# Nanobody substitutions against a PqqD family protein

The target is a PqqD family protein from Candidatus Competibacteraceae.

Target sequence: MPANSLSFRLCADVRYRQIADEGIVLRQQAGEVLVLNEVGARVVALLDEGLAPPGIVARLAAEFDADPGRLAIDVAGFVAELRAAGVIEEEACS

Starting nanobody, numbered sequentially along the chain: QVQLQESGGGLVQAGDSLRLSCAASGRIFSDYGMGWFRQAPGKEREFVAASDGNNFYADSVKGRFTISRNNAKNTVYLQMNSLKPEDTAVYYCVAWRVRDDDSSEPEIPDSYWGQGTQVTVSS

All structures and outcomes here are computed, with a model's assessment of each predicted interface standing in for any binding experiment.

## Step 1: proline 109 to isoleucine

Changing proline 109 to isoleucine in CDR3 yields a nanobody that far outperforms the start in silico. The model cannot place the starting design reliably, whereas Ile109 forms a backbone-to-backbone hydrogen bond with the target's strand residue Val35 and rests against target Val35, Leu36 and Asn37. Proline lacks an amide hydrogen, so replacing it plausibly helps the loop pair with this strand. The variant becomes the working design.

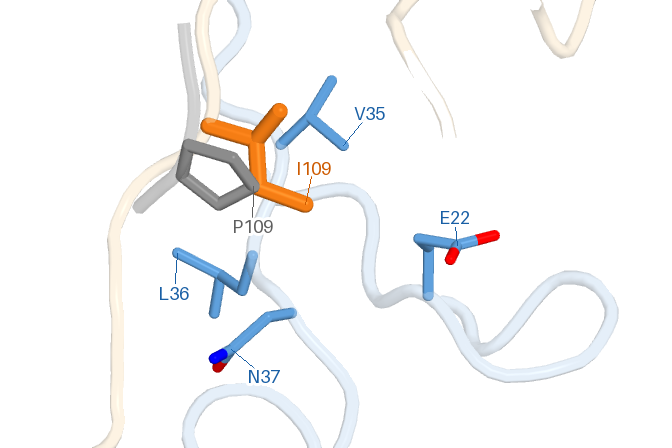
Proline 109 to isoleucine near target Val35, Leu36 and Asn37, with the old side chain gray, the new one orange and target residues blue. Throughout, dashed lines are the polar contacts of just the one model drawn; the text follows the consensus of the predictions, so the two can differ.

## Step 2: serine 104 to lysine and glutamate 107 to arginine

Together, serine 104 to lysine and glutamate 107 to arginine make binding more likely, by the model. Ser104 only grazes target Val39, Ala66 and Leu71, while the longer lysine lies against Ala66 and hydrogen-bonds to the Asp65 backbone. Arg107 keeps the glutamate's backbone hydrogen bonds to target Asn37 but not its packing there, and binder Ile108 gains contact with target Glu81. Added positive charge may suit this acidic region, though neither substitution can be credited alone. Both are carried forward.

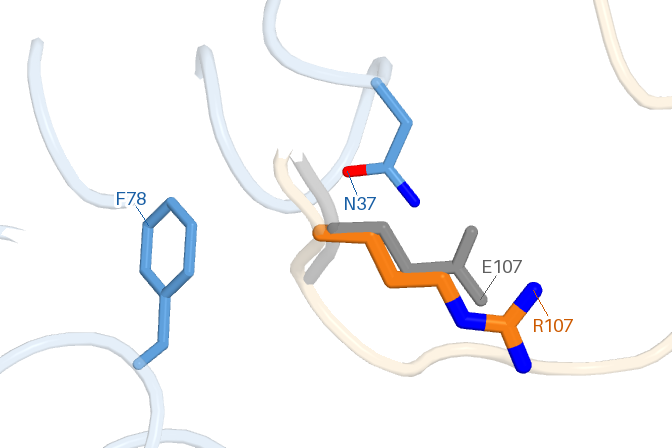
Glutamate 107 to arginine, with target Asn37 and Phe78.

## Step 3: serine 111 to proline

With serine 111 changed to proline, the design underperforms by a wide margin in silico. Both residues touch target Val35, but binder Phe37 loses target Leu26, binder Arg45 loses its backbone hydrogen bond to target Gln28, and binder Ile109 loses target Leu36. Proline may constrain the end of CDR3 unfavorably, and Ser111 stays.

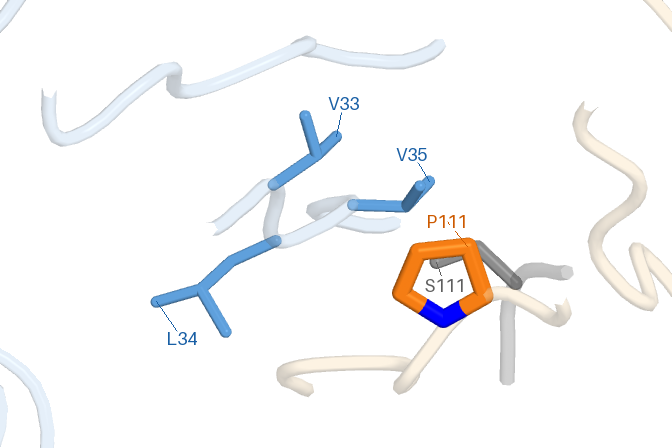
Serine 111 to proline, with target Val33, Leu34 and Val35.

## Step 4: phenylalanine 56 to arginine

Phenylalanine 56 to arginine, in CDR2, leaves the nanobody less likely to bind, by the model. The ring covers target Ile19 and Ala20, whereas arginine reaches only Ala20, and binder Arg45 loses its bond to target Gln28. A charged, flexible side chain appears a poor match for this nonpolar patch, so Phe56 is retained.

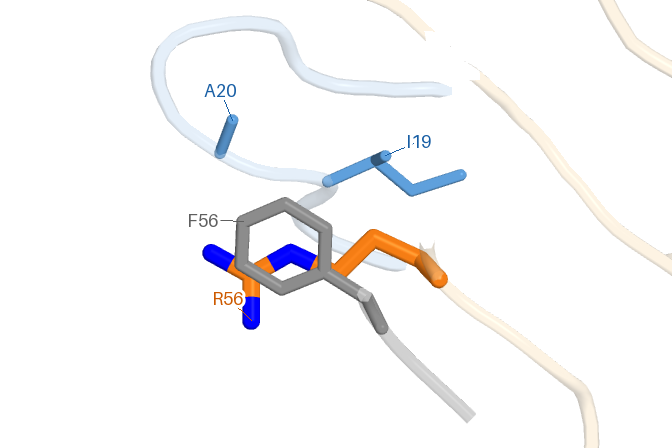
Phenylalanine 56 to arginine, with target Ile19 and Ala20.

## Step 5: lysine 104 to serine and serine 111 to proline

The combination of lysine 104 to serine and serine 111 to proline greatly underperforms the working design in silico. Ser104 gives up the lysine's hydrogen bond to the target Asp65 backbone and only brushes Ala66. Pro111 still touches target Val35, and binder Trp96 gains target Ile24. The proline alone is very costly in step 3, so the reversion's share is unclear. Neither is kept.

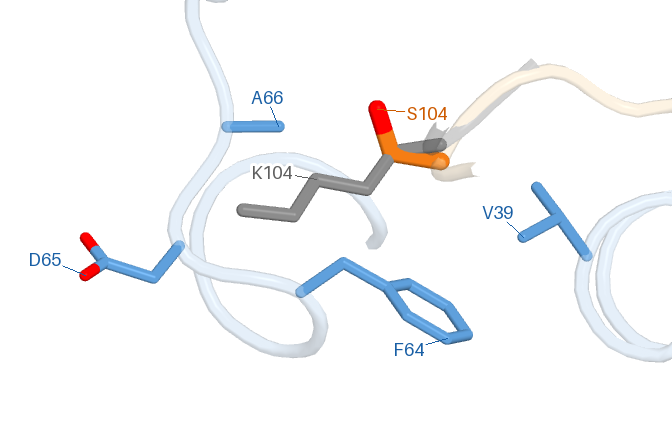
Lysine 104 to serine, with target Phe64, Asp65 and Ala66.

## Step 6: proline 106 to asparagine

By the model, proline 106 to asparagine makes the nanobody far less likely to bind. Pro106 nestles against Val39, Val43, Asp74 and Phe78 on the target's helices, while the asparagine variant has no reliable placement at all. A polar amide probably suits this largely hydrophobic site badly, and the loop also loses the ring's rigidity. Pro106 stays.

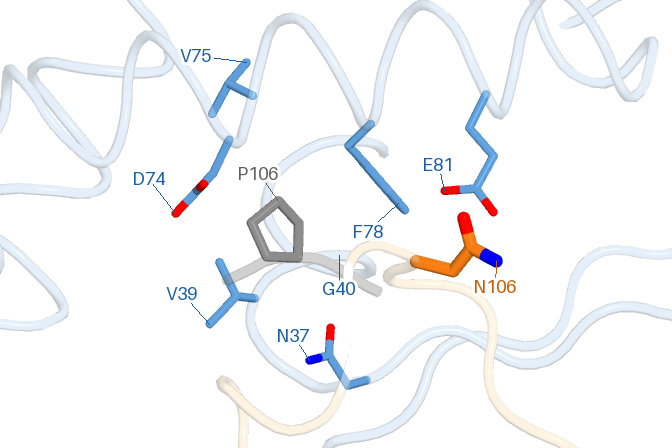
Proline 106 to asparagine, laid onto the earlier design's pose, with target Val39, Asp74 and Phe78.

## Step 7: glutamate 105 to glutamine and isoleucine 108 to valine

Glutamate 105 to glutamine, paired with isoleucine 108 to valine, performs about as well as the working design in silico. Gln105 keeps the backbone hydrogen bond to target Asn37 and the packing on Asp74, without placing a negative charge beside that aspartate. Binder Asp101 also gains a hydrogen bond to target Asn37. However, the shorter Val108 holds target Leu34 while losing Leu36, Glu81 and Leu82. The effects may cancel, or both may be small, and neither substitution is adopted.

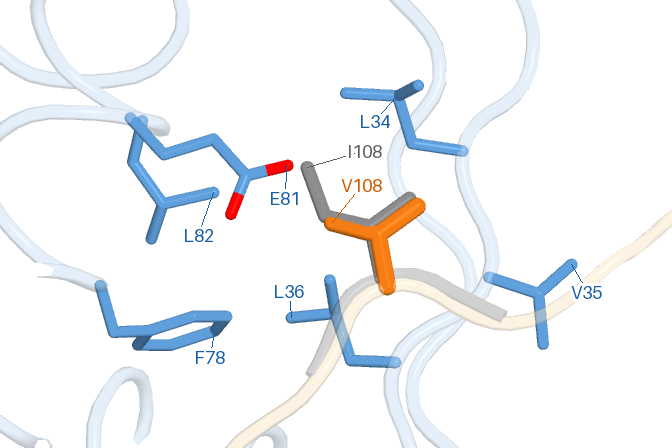
Isoleucine 108 to valine, with target Leu34, Leu36, Glu81 and Leu82.

## Step 8: glycine 33 to alanine

Glycine 33 to alanine, in CDR1, outperforms the working design in silico. Neither residue makes lasting contact with the target. Elsewhere, binder Trp96 gains target Ile24, binder Asp52 no longer sits near the like-charged target Glu22, and binder Ile109 loses target Leu36. The benefit is presumably indirect, perhaps because alanine restricts the backbone or supports neighboring side chains. Ala33 joins the working design.

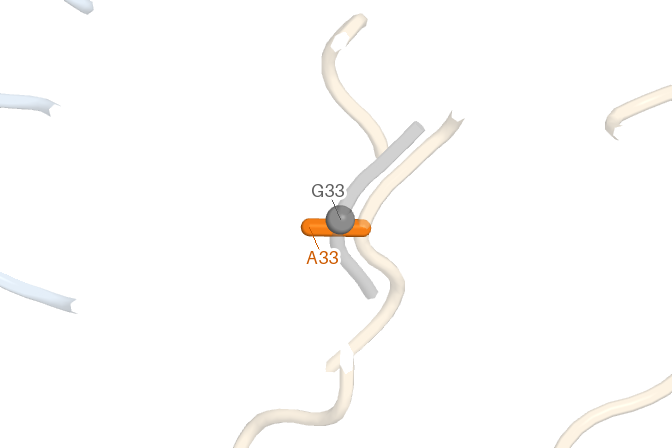
Glycine 33 to alanine, with no target residue close enough to be drawn.

## Step 9: arginine 107 to phenylalanine

After arginine 107 is changed to phenylalanine, the model finds binding less likely. The backbone hydrogen bonds to target Asn37 persist and the ring adds packing there, while binder Arg45 and Ile109 gain target Leu26 and Leu36, respectively. However, binder Trp96 loses its hydrogen bond to target Glu22, and binder Ile108 loses target Leu34 and Leu36. The lost positive charge may also matter, and Arg107 stays.

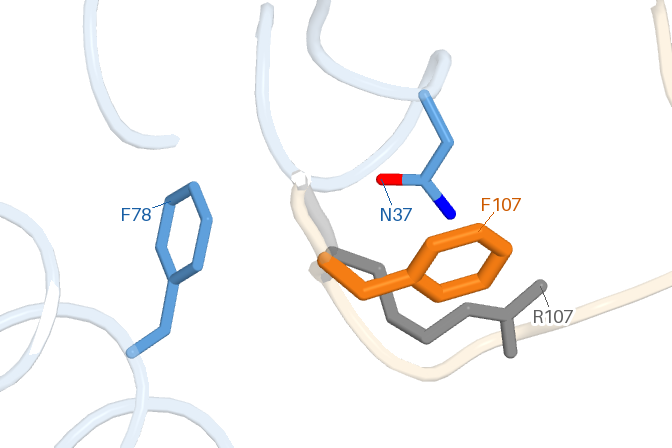
Arginine 107 to phenylalanine, with target Asn37 and Phe78.

## Step 10: arginine 107 to leucine

Arginine 107 to leucine underperforms in silico and is set aside. Leucine keeps the backbone bonds to target Asn37 and adds packing against it, and binder Ile109 regains target Leu36. Since nothing is lost, the contacts do not explain the decline.

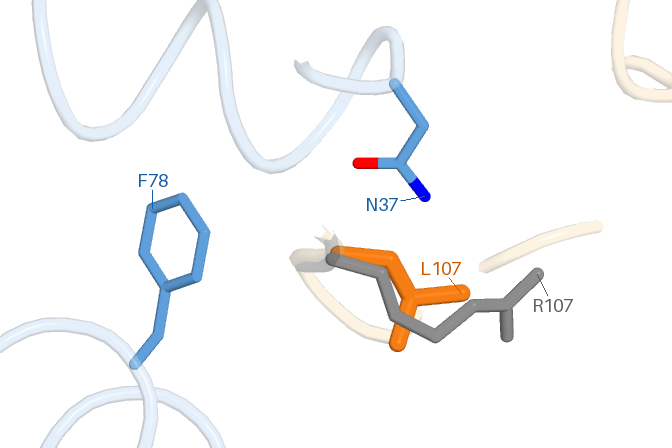
Arginine 107 to leucine, with target Asn37 and Phe78.

## Step 11: arginine 97 to tyrosine and serine 111 to threonine

A design carrying arginine 97 to tyrosine and serine 111 to threonine is less likely to bind, by the model. Arg97 just brushes target Glu22, Tyr97 has no stable contact, and Thr111 touches target Val35 as serine does. Binder Trp96 loses its packing on target Ile19 and its hydrogen bond to Glu22, and binder Arg45 loses its bond to target Gln28. These losses may outweigh the new contacts of binder Phe37 and Ile109 with target Val33 and Leu36. The two substitutions cannot be separated, and both are dropped.

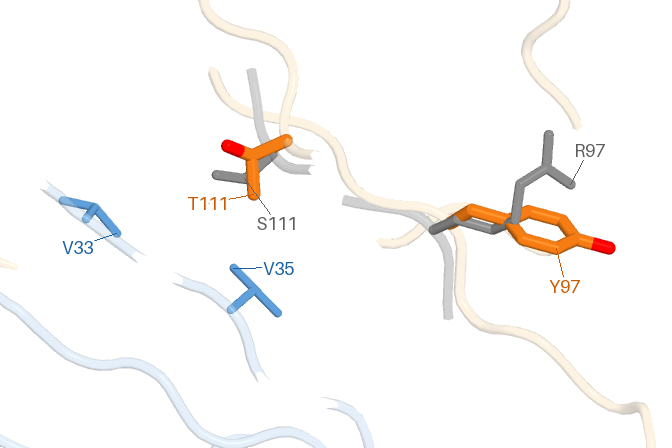
Serine 111 to threonine and arginine 97 to tyrosine, with target Val33 and Val35.

## Step 12: arginine 99 to glutamine and isoleucine 108 to valine

Arginine 99 to glutamine with isoleucine 108 to valine underperforms the working design in silico. Arg99 forms a salt bridge with target Asp21 and a backbone hydrogen bond to Glu22, and the neutral glutamine keeps neither. Val108 touches target Leu34 and Leu36 but falls short of Glu81 and Leu82. Valine's tolerance in step 7 points toward the lost arginine as the cause, although neither substitution is tested alone. Both are discarded.

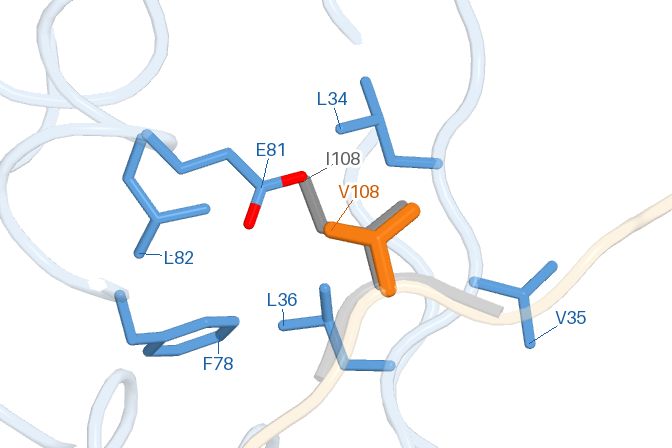
Isoleucine 108 to valine, with target Leu34, Leu36, Glu81 and Leu82.

## Step 13: proline 106 to methionine

Proline 106 to methionine lowers the modelled likelihood of binding. Methionine keeps the proline's contacts with target Val39, Val43, Asp74 and Phe78 and adds Val75, while binder Glu105 loses contact with target Asp74. A nonpolar chain fares better here than asparagine, but its extra reach apparently does not replace proline's shape and rigidity. Pro106 is retained.

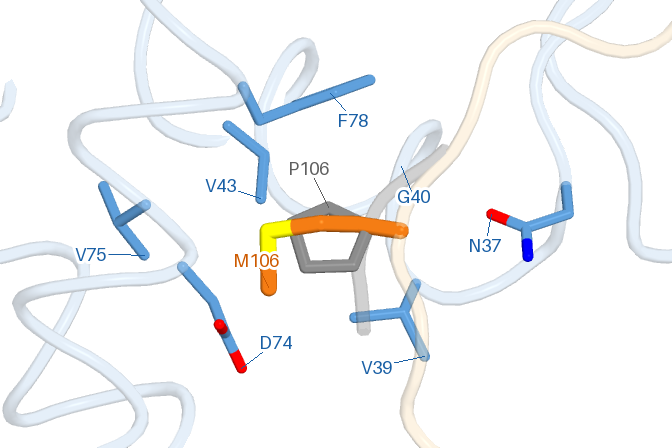
Proline 106 to methionine, with target Val39, Val43, Val75 and Phe78.

## Step 14: proline 106 to threonine

In silico, proline 106 to threonine underperforms severely and is not kept. Threonine touches target Val39, Gly40 and Phe78 but loses Val43 and Asp74. Its neighbors also loosen, with binder Glu105 losing its packing on target Asp74 and binder Ile108 losing target Leu36 and Leu82. The three replacements together suggest that this site favors a rigid, nonpolar residue and tolerates polar ones least.

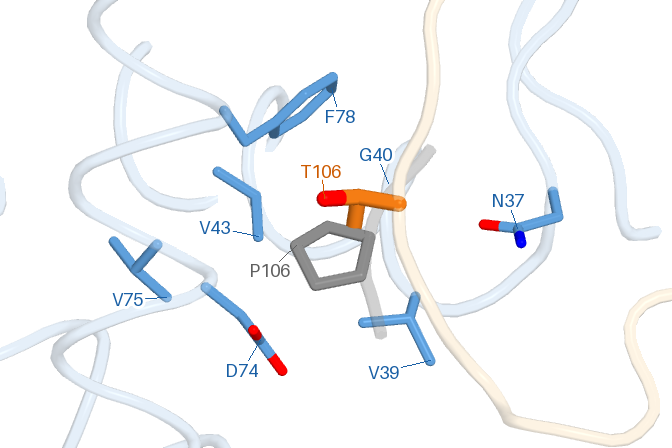
Proline 106 to threonine, with target Val39, Gly40, Val43 and Phe78.

## Step 15: phenylalanine 56 to tyrosine

Phenylalanine 56 to tyrosine leaves the nanobody about as likely to bind, by the model. Both rings lie against target Ile19 and Ala20, and the hydroxyl adds no contact. Set beside the arginine result, this suggests that the aromatic surface is what matters. The working design keeps Phe56.

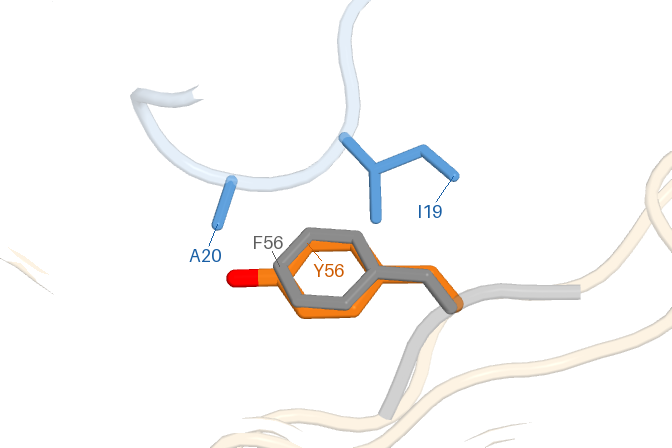
Phenylalanine 56 to tyrosine, with target Ile19 and Ala20.

## Step 16: lysine 104 to isoleucine

Lysine 104 to isoleucine roughly matches the working design in silico. The lysine, now hydrogen-bonded to the target Phe64 backbone, rests on Ala66, while isoleucine trades that bond for contact with Leu71. Binder Arg45 gains target Leu26, and binder Ile108 loses target Leu82. Nonpolar packing seems able to stand in for the polar contact, but with no advantage, Lys104 stays.

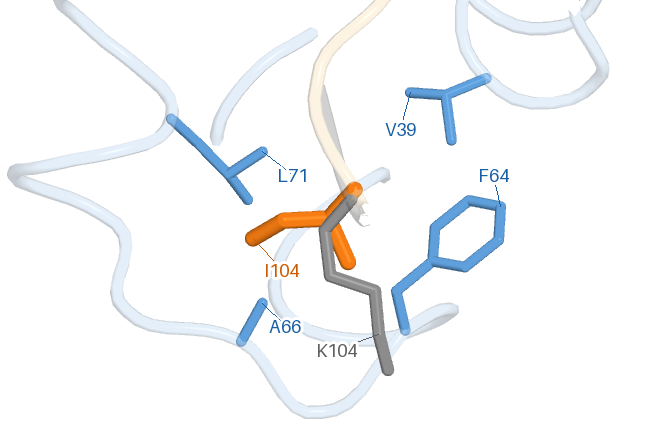
Lysine 104 to isoleucine, with target Phe64, Ala66 and Leu71.

## Step 17: arginine 107 to isoleucine

The model rates the arginine 107 to isoleucine variant less likely to bind, and it is dropped. Isoleucine preserves the backbone bonds to target Asn37 and packs against it. Binder Ile109 gains target Leu36, while binder Ile108 loses target Leu82. All three hydrophobic replacements fall short despite added packing, suggesting that arginine contributes through its charge or its compatibility with solvent, although it forms no salt bridge.

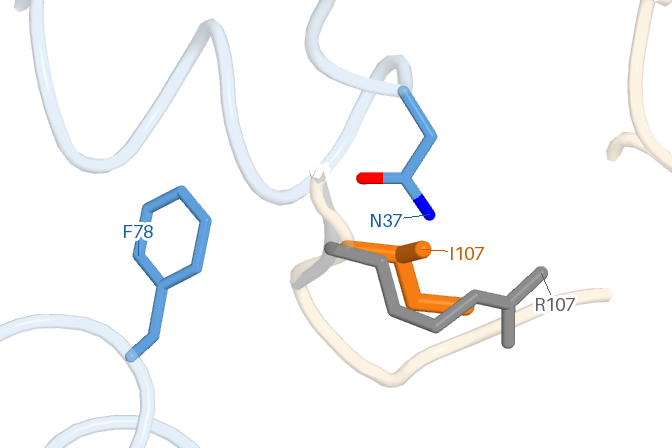
Arginine 107 to isoleucine, with target Asn37 and Phe78.

## Step 18: isoleucine 109 to asparagine

Isoleucine 109 to asparagine underperforms in silico. Asparagine keeps the backbone hydrogen bond to target Val35 and the contacts with Val35 and Asn37, but binder Ile108 loses target Leu36 and Leu82. Backbone pairing thus seems only part of this position's role, and a branched, nonpolar side chain may better hold the segment against the strand. Ile109 is retained.

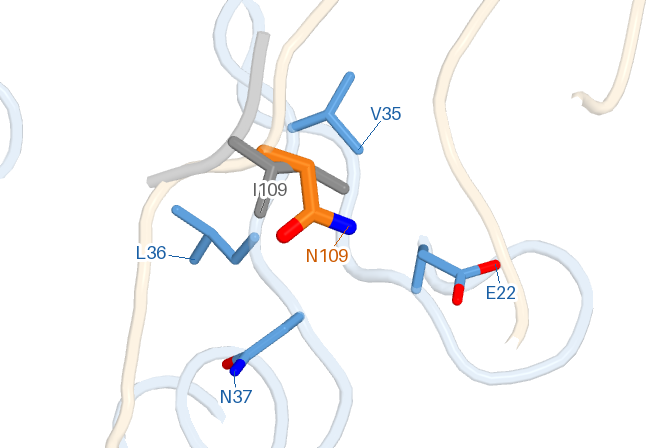
Isoleucine 109 to asparagine, with target Val35, Leu36 and Asn37.

## Step 19: valine 98 to glutamate

With valine 98 changed to glutamate, binding is less likely, by the model. Valine rests against target Glu22, whereas glutamate loses that packing and puts a negative charge beside it. Repulsion probably outweighs the new contact between binder Arg45 and target Leu26, and Val98 stays.

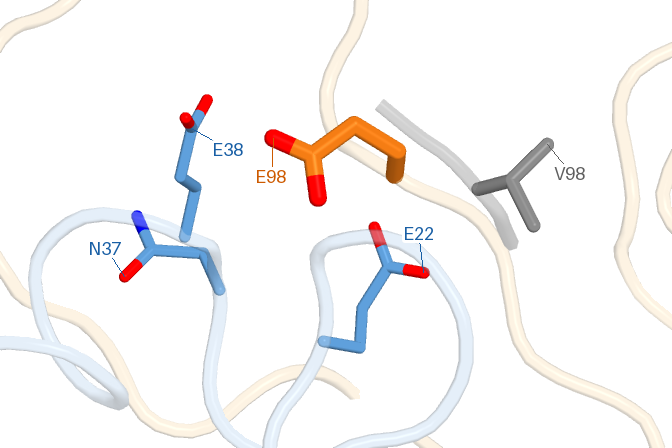
Valine 98 to glutamate, with target Glu22, Asn37 and Glu38.

## The final design

The best design overall is that of step 8, which carries glycine 33 to alanine, serine 104 to lysine, glutamate 107 to arginine and proline 109 to isoleucine. It far outperforms the start in silico, and its interface is predicted with confidence.

Final sequence: QVQLQESGGGLVQAGDSLRLSCAASGRIFSDYAMGWFRQAPGKEREFVAASDGNNFYADSVKGRFTISRNNAKNTVYLQMNSLKPEDTAVYYCVAWRVRDDDSKEPRIIDSYWGQGTQVTVSS

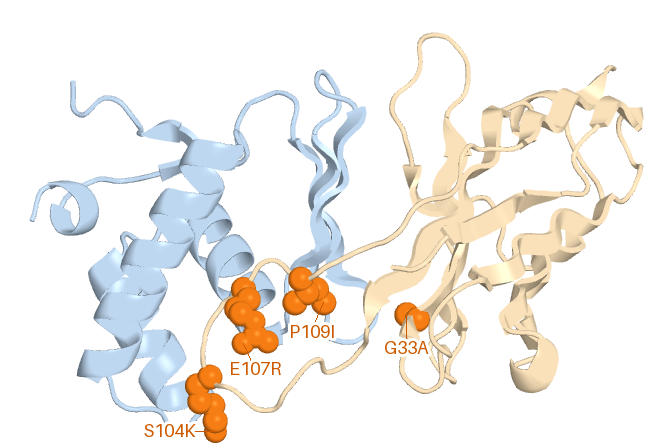
The whole final complex, with the target pale blue, the binder pale orange and the side chains that differ from the start as orange spheres.

## What this target wants from a binder

The predictions favor a CDR3 whose backbone hydrogen-bonds to target Val35 and Asn37 through binder positions 105, 107 and 109. Within that segment, they favor a rigid, nonpolar proline at 106 against the target's helices, arginine at 107 and isoleucine at 109. Binder Ile108 covers target Leu34, Leu36, Glu81 and Leu82, though valine may be tolerated, and position 104 accepts lysine or isoleucine.

Near target Asp21 and Glu22, the model favors an uncharged valine at binder position 98 and probably arginine at 99. It also prefers an aromatic ring at 56 over target Ile19 and Ala20, and alanine at 33, away from direct contact. Binder Trp96 and the framework residues Phe37, Glu44, Arg45, Phe47 and Trp113 complete the predicted interface along the target's strands and the Gln28 loop, but their preferences are untested.

The predictions argue against proline at binder positions 109 and 111, polar residues at 106, asparagine at 109, hydrophobic residues at 107, arginine at 56 and a negative charge at 98.